Minibinder variants against phosphoribosyl-ATP pyrophosphatase

The target is phosphoribosyl-ATP pyrophosphatase from Pseudomonadota.

Target sequence: MTDILIRLAQTIENRKNGGDEKSYVSELIQSGSEKCAEKFGEEAVEAIIAAAKRDKKNLTEESADVLFHMLVMLSSCDVDFKSVLKELERREGKSGLIEKSERKN

Starting binder: SLAERKRRTIAMLQRMTAFLARKMAELREDMRINKAQGGPDVAEFQASVSDIIAFLERLSARIERRIAQLQEELAQ

All structures and outcomes described here are computed predictions, and none comes from an experiment.

Design 1. The substitution p.Leu56Phe lies in helix 2 of the starting binder, which has no reliable pose from which to read Leu56's contacts. The design ranks higher and becomes the template, the best design so far, on which later designs are built and against which they are judged. Phe56 rests on target Val45, Ile48 and Ile49, and its broad ring probably anchors the binder on this hydrophobic patch.

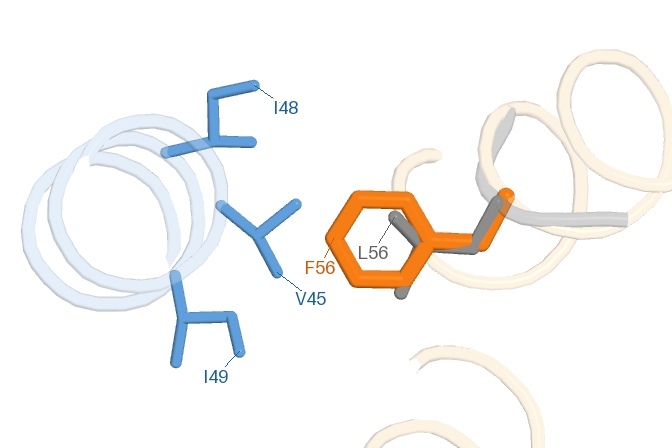
Close-up of p.Leu56Phe with target Val45, Ile48 and Ile49, showing the old side chain in gray, the new one in orange and target residues in blue. Dashes in these pictures mark polar contacts in a single prediction; the text follows the consensus of the predictions, so the two can differ.

Design 2. In helix 1, p.Phe19His replaces a ring that lies against target Glu42 and Val45. The change is expected to reduce affinity, so Phe19 stays. His19 touches the same residues, but its smaller, more polar ring may cover Val45 and the carbon stem of Glu42 less well.

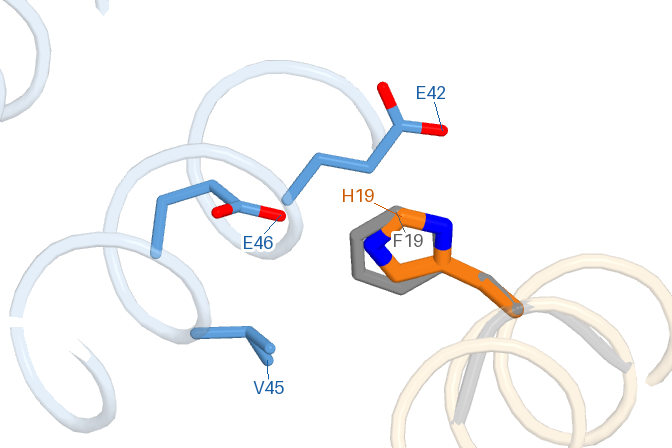
The p.Phe19His substitution with target Glu42, Val45 and Glu46.

Design 3. The substitution p.Ile52Val shortens a helix 2 side chain that contacts target Ile48 and Ala52. This design ranks higher and is the new template. Binder Val52 keeps both contacts with one carbon fewer, which suggests a tight space where the smaller residue sits more comfortably.

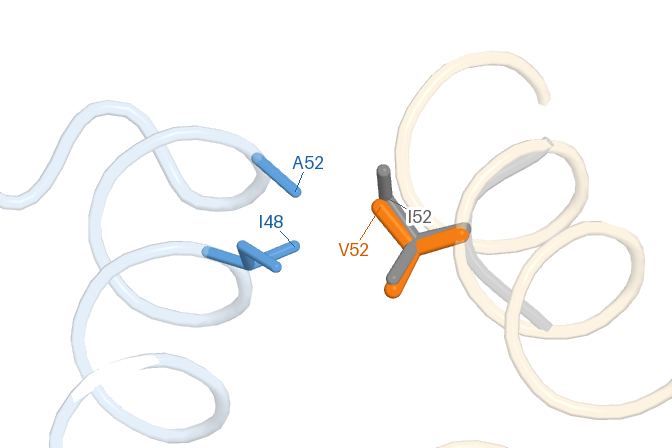
The p.Ile52Val substitution with target Ile48 and Ala52.

Design 4. With p.Phe56Trp, a larger ring replaces the one on target Val45, Ile48 and Ile49. The design ranks far lower and is set aside. Trp56 still reaches that patch, but binder Val52 loses target Ala52. The extra bulk may prop helix 2 away from the surface.

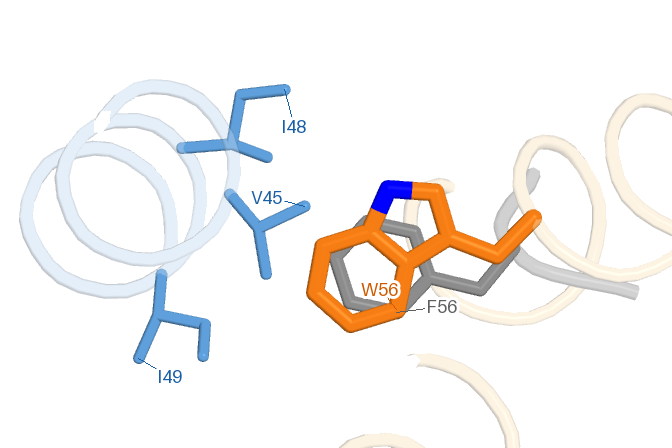
The p.Phe56Trp substitution with target Val45, Ile48 and Ile49.

Design 5. The pair p.Met16Phe/p.Glu44Asp alters both helices. Met16 in helix 1 touches target Glu38 and Gly41, while Glu44 in helix 2 forms a salt bridge with target Arg54. Together the substitutions are expected to enhance affinity, and both enter the template. Asp44 keeps the bridge, and Phe16 covers target Gly41, Glu42 and Val45. The ring plausibly fills the space over the glycine, which has no side chain, although this design cannot separate the two effects.

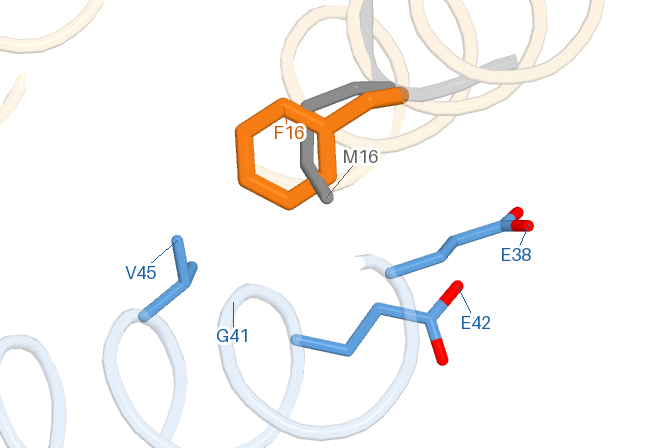
The p.Met16Phe substitution with target Glu38, Gly41, Glu42 and Val45.

Design 6. Here p.Phe56Ile exchanges the ring on target Val45, Ile48 and Ile49 for a branched aliphatic side chain. The result ranks lower, and the template keeps Phe56. Ile56 only grazes target Val45, and binder Phe16 loses that residue, though binder Phe55 picks up target Ile48. Like the original leucine, isoleucine seems too small to span the patch.

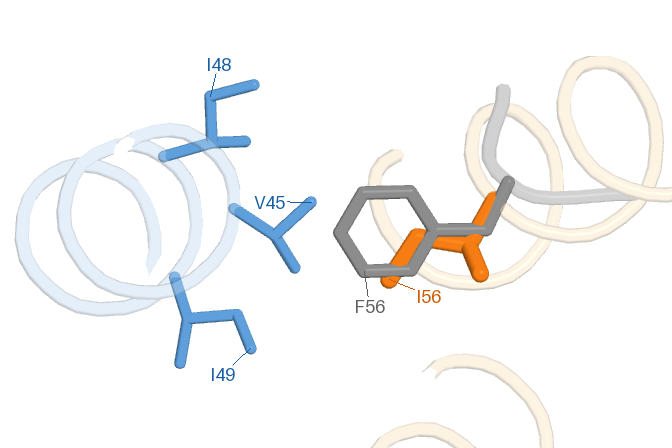
The p.Phe56Ile substitution with target Val45, Ile48 and Ile49.

Design 7. In helix 1, p.Leu27Tyr replaces a leucine that leans on target Ile49. A large reduction in affinity is expected, and the substitution is dropped. Tyr27 touches target Ile49 and Lys53, but binder Phe45 loses its contact with Lys53 and binder Asp44 loses its bridge to target Arg54. The larger side chain probably crowds helix 2 at this end of the interface.

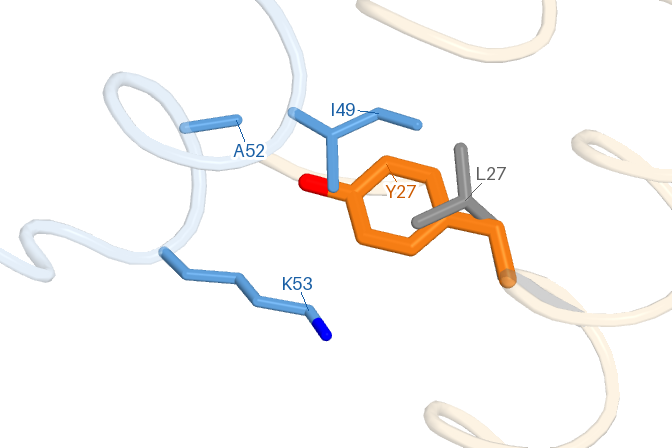
The p.Leu27Tyr substitution with target Ile49, Ala52 and Lys53.

Design 8. Both substitutions in p.Arg5Met/p.Leu20His fall in helix 1, where Arg5 brushes target Glu34 and Leu20 sits against target Val45. The design ranks far below the template, which is retained. Met5 has no lasting target contact, and His20 hardly reaches Val45. Elsewhere, binder Met12 loses target Glu34 and binder Val49 gains target Ala52. A polar ring beside the hydrophobic patch is a likely cost, but removing a positive charge near Glu34 may also contribute.

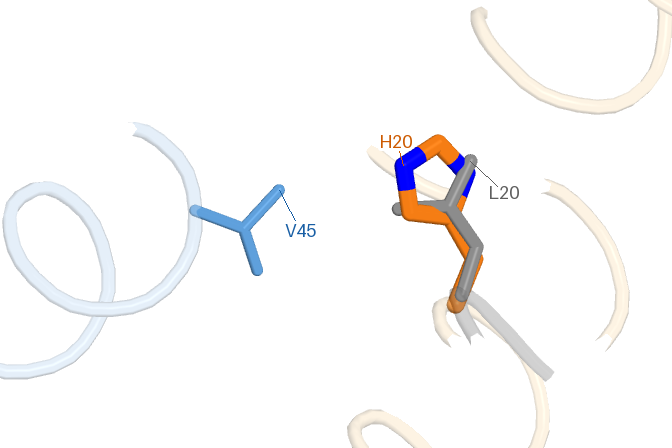
The p.Leu20His substitution with target Val45.

Design 9. The pair p.Ala36Glu/p.Asp44Glu changes a helix 1 alanine with no persistent target contact and the aspartate that pairs with target Arg54. Predicted affinity is essentially unchanged, and the template stands. Glu36 also stays clear of the target, and Glu44 maintains the salt bridge. Either acid appears to serve, which points indirectly to Phe16 as the source of the gain in design 5.

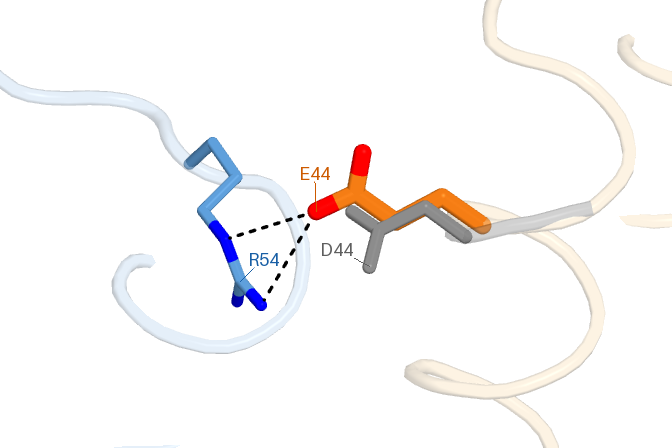
The p.Asp44Glu substitution with target Arg54.

Design 10. With p.Val52Phe, an aromatic ring replaces the valine against target Ile48 and Ala52. This is expected to reduce affinity sharply, so Val52 stays. The binder can no longer be placed reliably, leaving no new contacts to read. The order of valine, then isoleucine, then phenylalanine is consistent with a site that has little spare room.

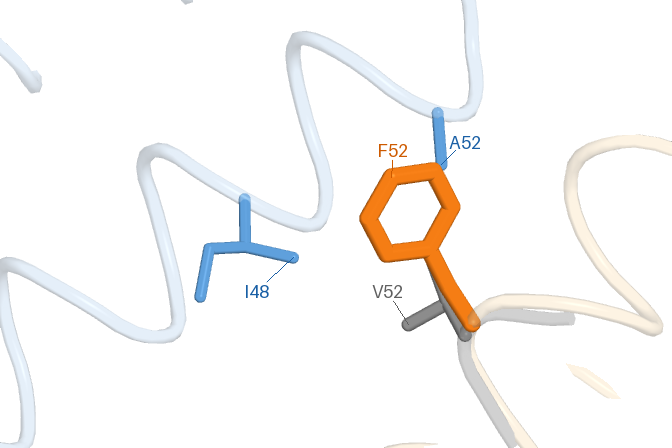
The p.Val52Phe substitution with target Ile48 and Ala52.

Design 11. The substitutions p.Arg15Phe/p.Phe19Tyr lie one turn apart in helix 1. Arg15 rests on target Glu38 and forms a salt bridge with it, close to the like charge of target Lys35; Phe19 touches target Glu42 and Val45. The design ranks far lower, and neither change is kept. Phe15 contacts Glu38 without the bridge, while Tyr19 retains the ring contacts and adds a hydrogen bond to target Glu46. The lost charge pair, the cost of partly burying a hydroxyl, or both may outweigh that bond.

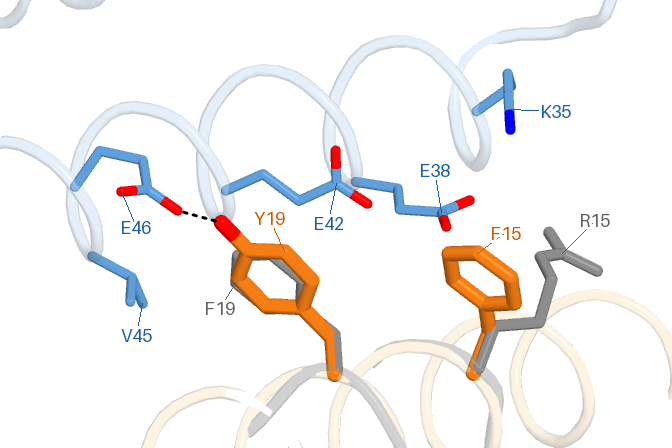
The p.Arg15Phe/p.Phe19Tyr pair with target Lys35, Glu38, Glu42, Val45 and Glu46.

Design 12. The pair p.Phe16Gly/p.Asp44Ile replaces the ring over target Gly41, Glu42 and Val45, along with the acid bridging to target Arg54. Predicted affinity falls steeply, and the template is unchanged. Gly16 makes no stable contact, and Ile44 only skims Arg54. Lost packing, the missing salt bridge and glycine's tendency to loosen a helix could each play a part.

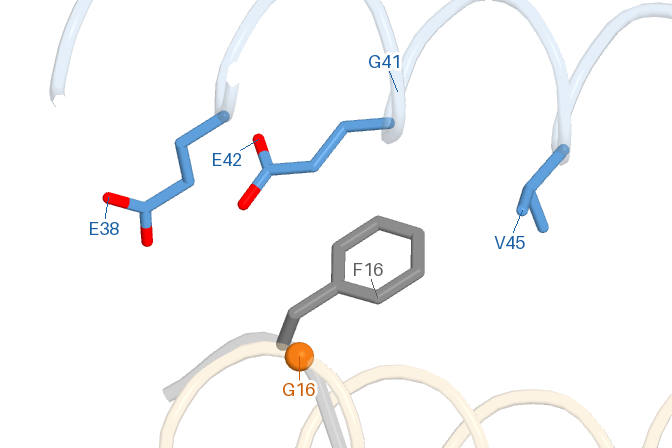
The p.Phe16Gly substitution with target Glu38, Gly41, Glu42 and Val45.

Design 13. The substitution p.Leu27Val shortens the side chain on target Ile49. The design ranks about level with the template, which keeps Leu27. Val27 still touches Ile49, while binder Asp30 gains packing against target Lys53 and binder Val49 against target Ala52. This position seems to accept a smaller aliphatic residue much more readily than a bulky tyrosine.

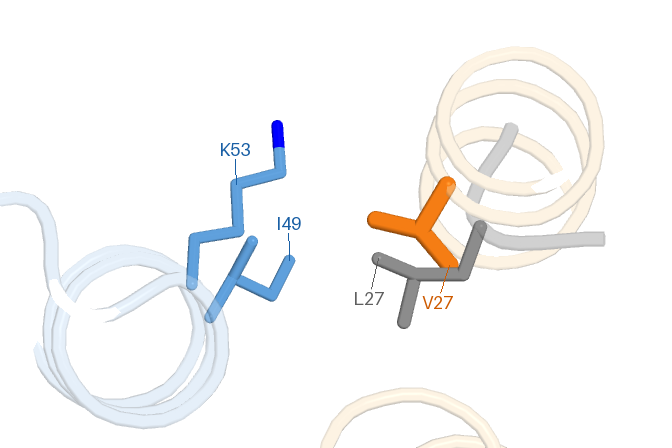
The p.Leu27Val substitution with target Ile49 and Lys53.

Design 14. In helix 1, p.Asp30Glu lengthens the acid that forms a salt bridge with target Lys53. No real change in affinity is expected, and Asp30 stays. Glu30 holds the bridge, although binder Phe45 loses Lys53 and binder Ser48 loses its hydrogen bond to the backbone of target Ala52. Keeping the charge pair may matter more here than the length of the acid.

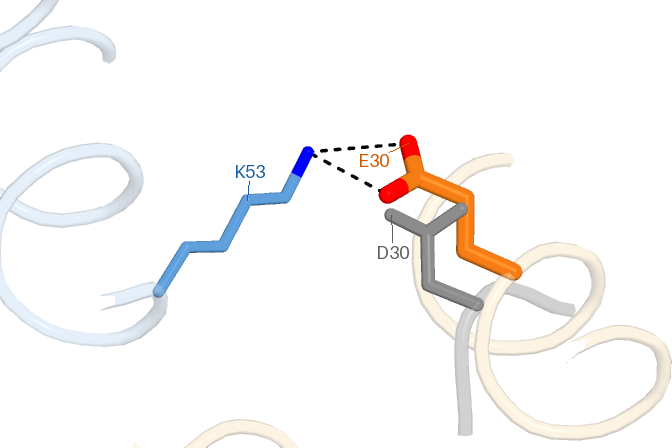
The p.Asp30Glu substitution with target Lys53.

Design 15. The substitution p.Lys23Leu replaces a helix 1 lysine that bridges to target Glu46 and lies along target Ile49. The design ranks far lower and is not carried forward. Leu23 keeps only the Ile49 contact, and binder Ser48 and Val52 both lose their hold on target Ala52. Lysine probably suits this spot because it offers a carbon stem to the hydrophobic patch and a positive tip to the neighboring acid.

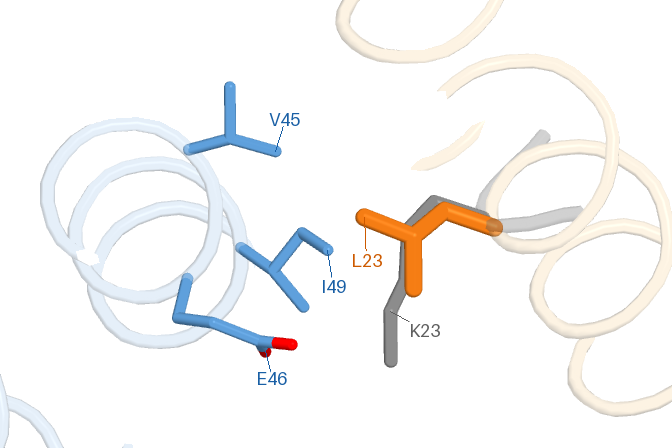
The p.Lys23Leu substitution with target Val45, Glu46 and Ile49.

Design 16. The pair p.Arg8His/p.Arg15Asn changes helix 1 arginines that make both packing contacts and salt bridges, Arg8 with target Glu34 and Arg15 with target Glu38. It is expected to reduce affinity, so both arginines remain. His8 still touches Glu34, Asn15 scarcely meets Glu38, and both bridges disappear. Their loss likely outweighs any relief of repulsion from target Lys35, though each substitution's share is unknown.

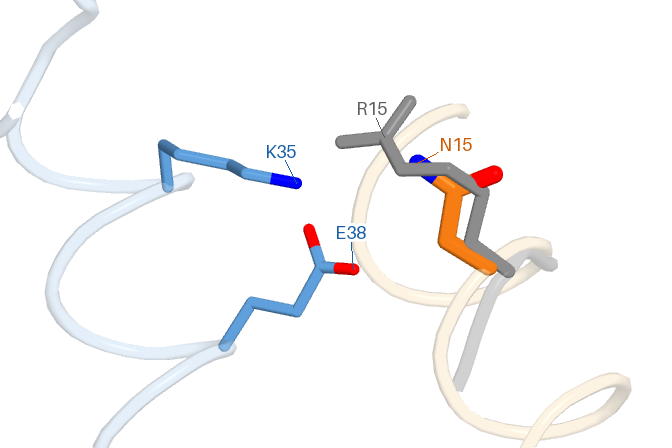
The p.Arg15Asn substitution with target Lys35 and Glu38.

Design 17. The substitution p.Phe56Trp again replaces the ring on target Val45, Ile48 and Ile49, now in a template carrying Phe16 and Asp44. It ranks far lower, and Phe56 stays. Trp56 contacts Val45 and Ile48 but misses Ile49, and binder Val52 again loses target Ala52. Tryptophan appears too bulky in either background.

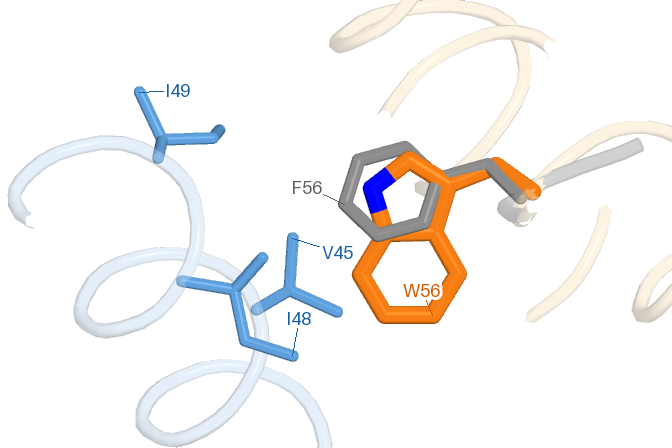
The p.Phe56Trp substitution with target Val45, Ile48 and Ile49.

The best design overall is design 5, which carries p.Met16Phe/p.Glu44Asp/p.Ile52Val/p.Leu56Phe relative to the start. It ranks far higher than the starting binder, and its interface is predicted with confidence.

Final binder: SLAERKRRTIAMLQRFTAFLARKMAELREDMRINKAQGGPDVADFQASVSDVIAFFERLSARIERRIAQLQEELAQ

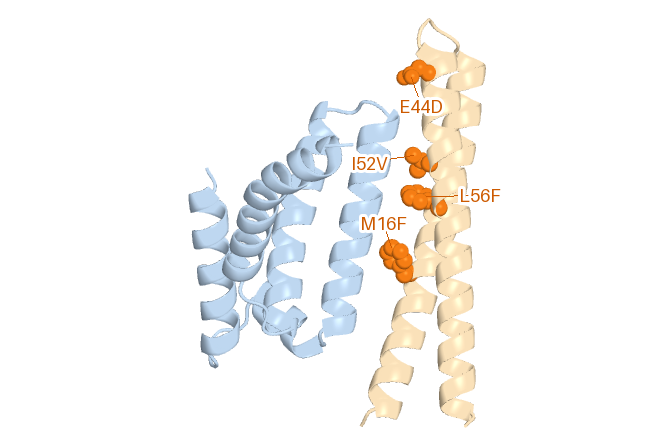
The whole final complex, with the target in pale blue, the binder in pale orange and the side chains that differ from the start as orange spheres.

The predictions favor a closely fitted hydrophobic center over target Gly41, Val45, Ile48, Ile49 and Ala52. On the binder, this means phenylalanine at 56 and 19, and probably at 16, with a small valine at 52 and leucine or valine at 27. Binder Met12, Leu20 and Phe45 add packing, and Ser48 hydrogen-bonds to target Ala52 and Arg54, though none of these is varied alone.

Around that center, the predictions favor complementary charges: binder Arg8, Arg15 and Lys23 facing target Glu34, Glu38 and Glu46, and an acid of either length at binder positions 30 and 44 facing target Lys53 and Arg54. The evidence is most direct for Lys23, since the other bridging charges are either conserved or removed only in paired substitutions. The models disfavor bulky rings at binder positions 27 and 52, tryptophan or a smaller aliphatic residue at 56, histidine at the edge of the hydrophobic patch, and substitutions that give up salt bridges.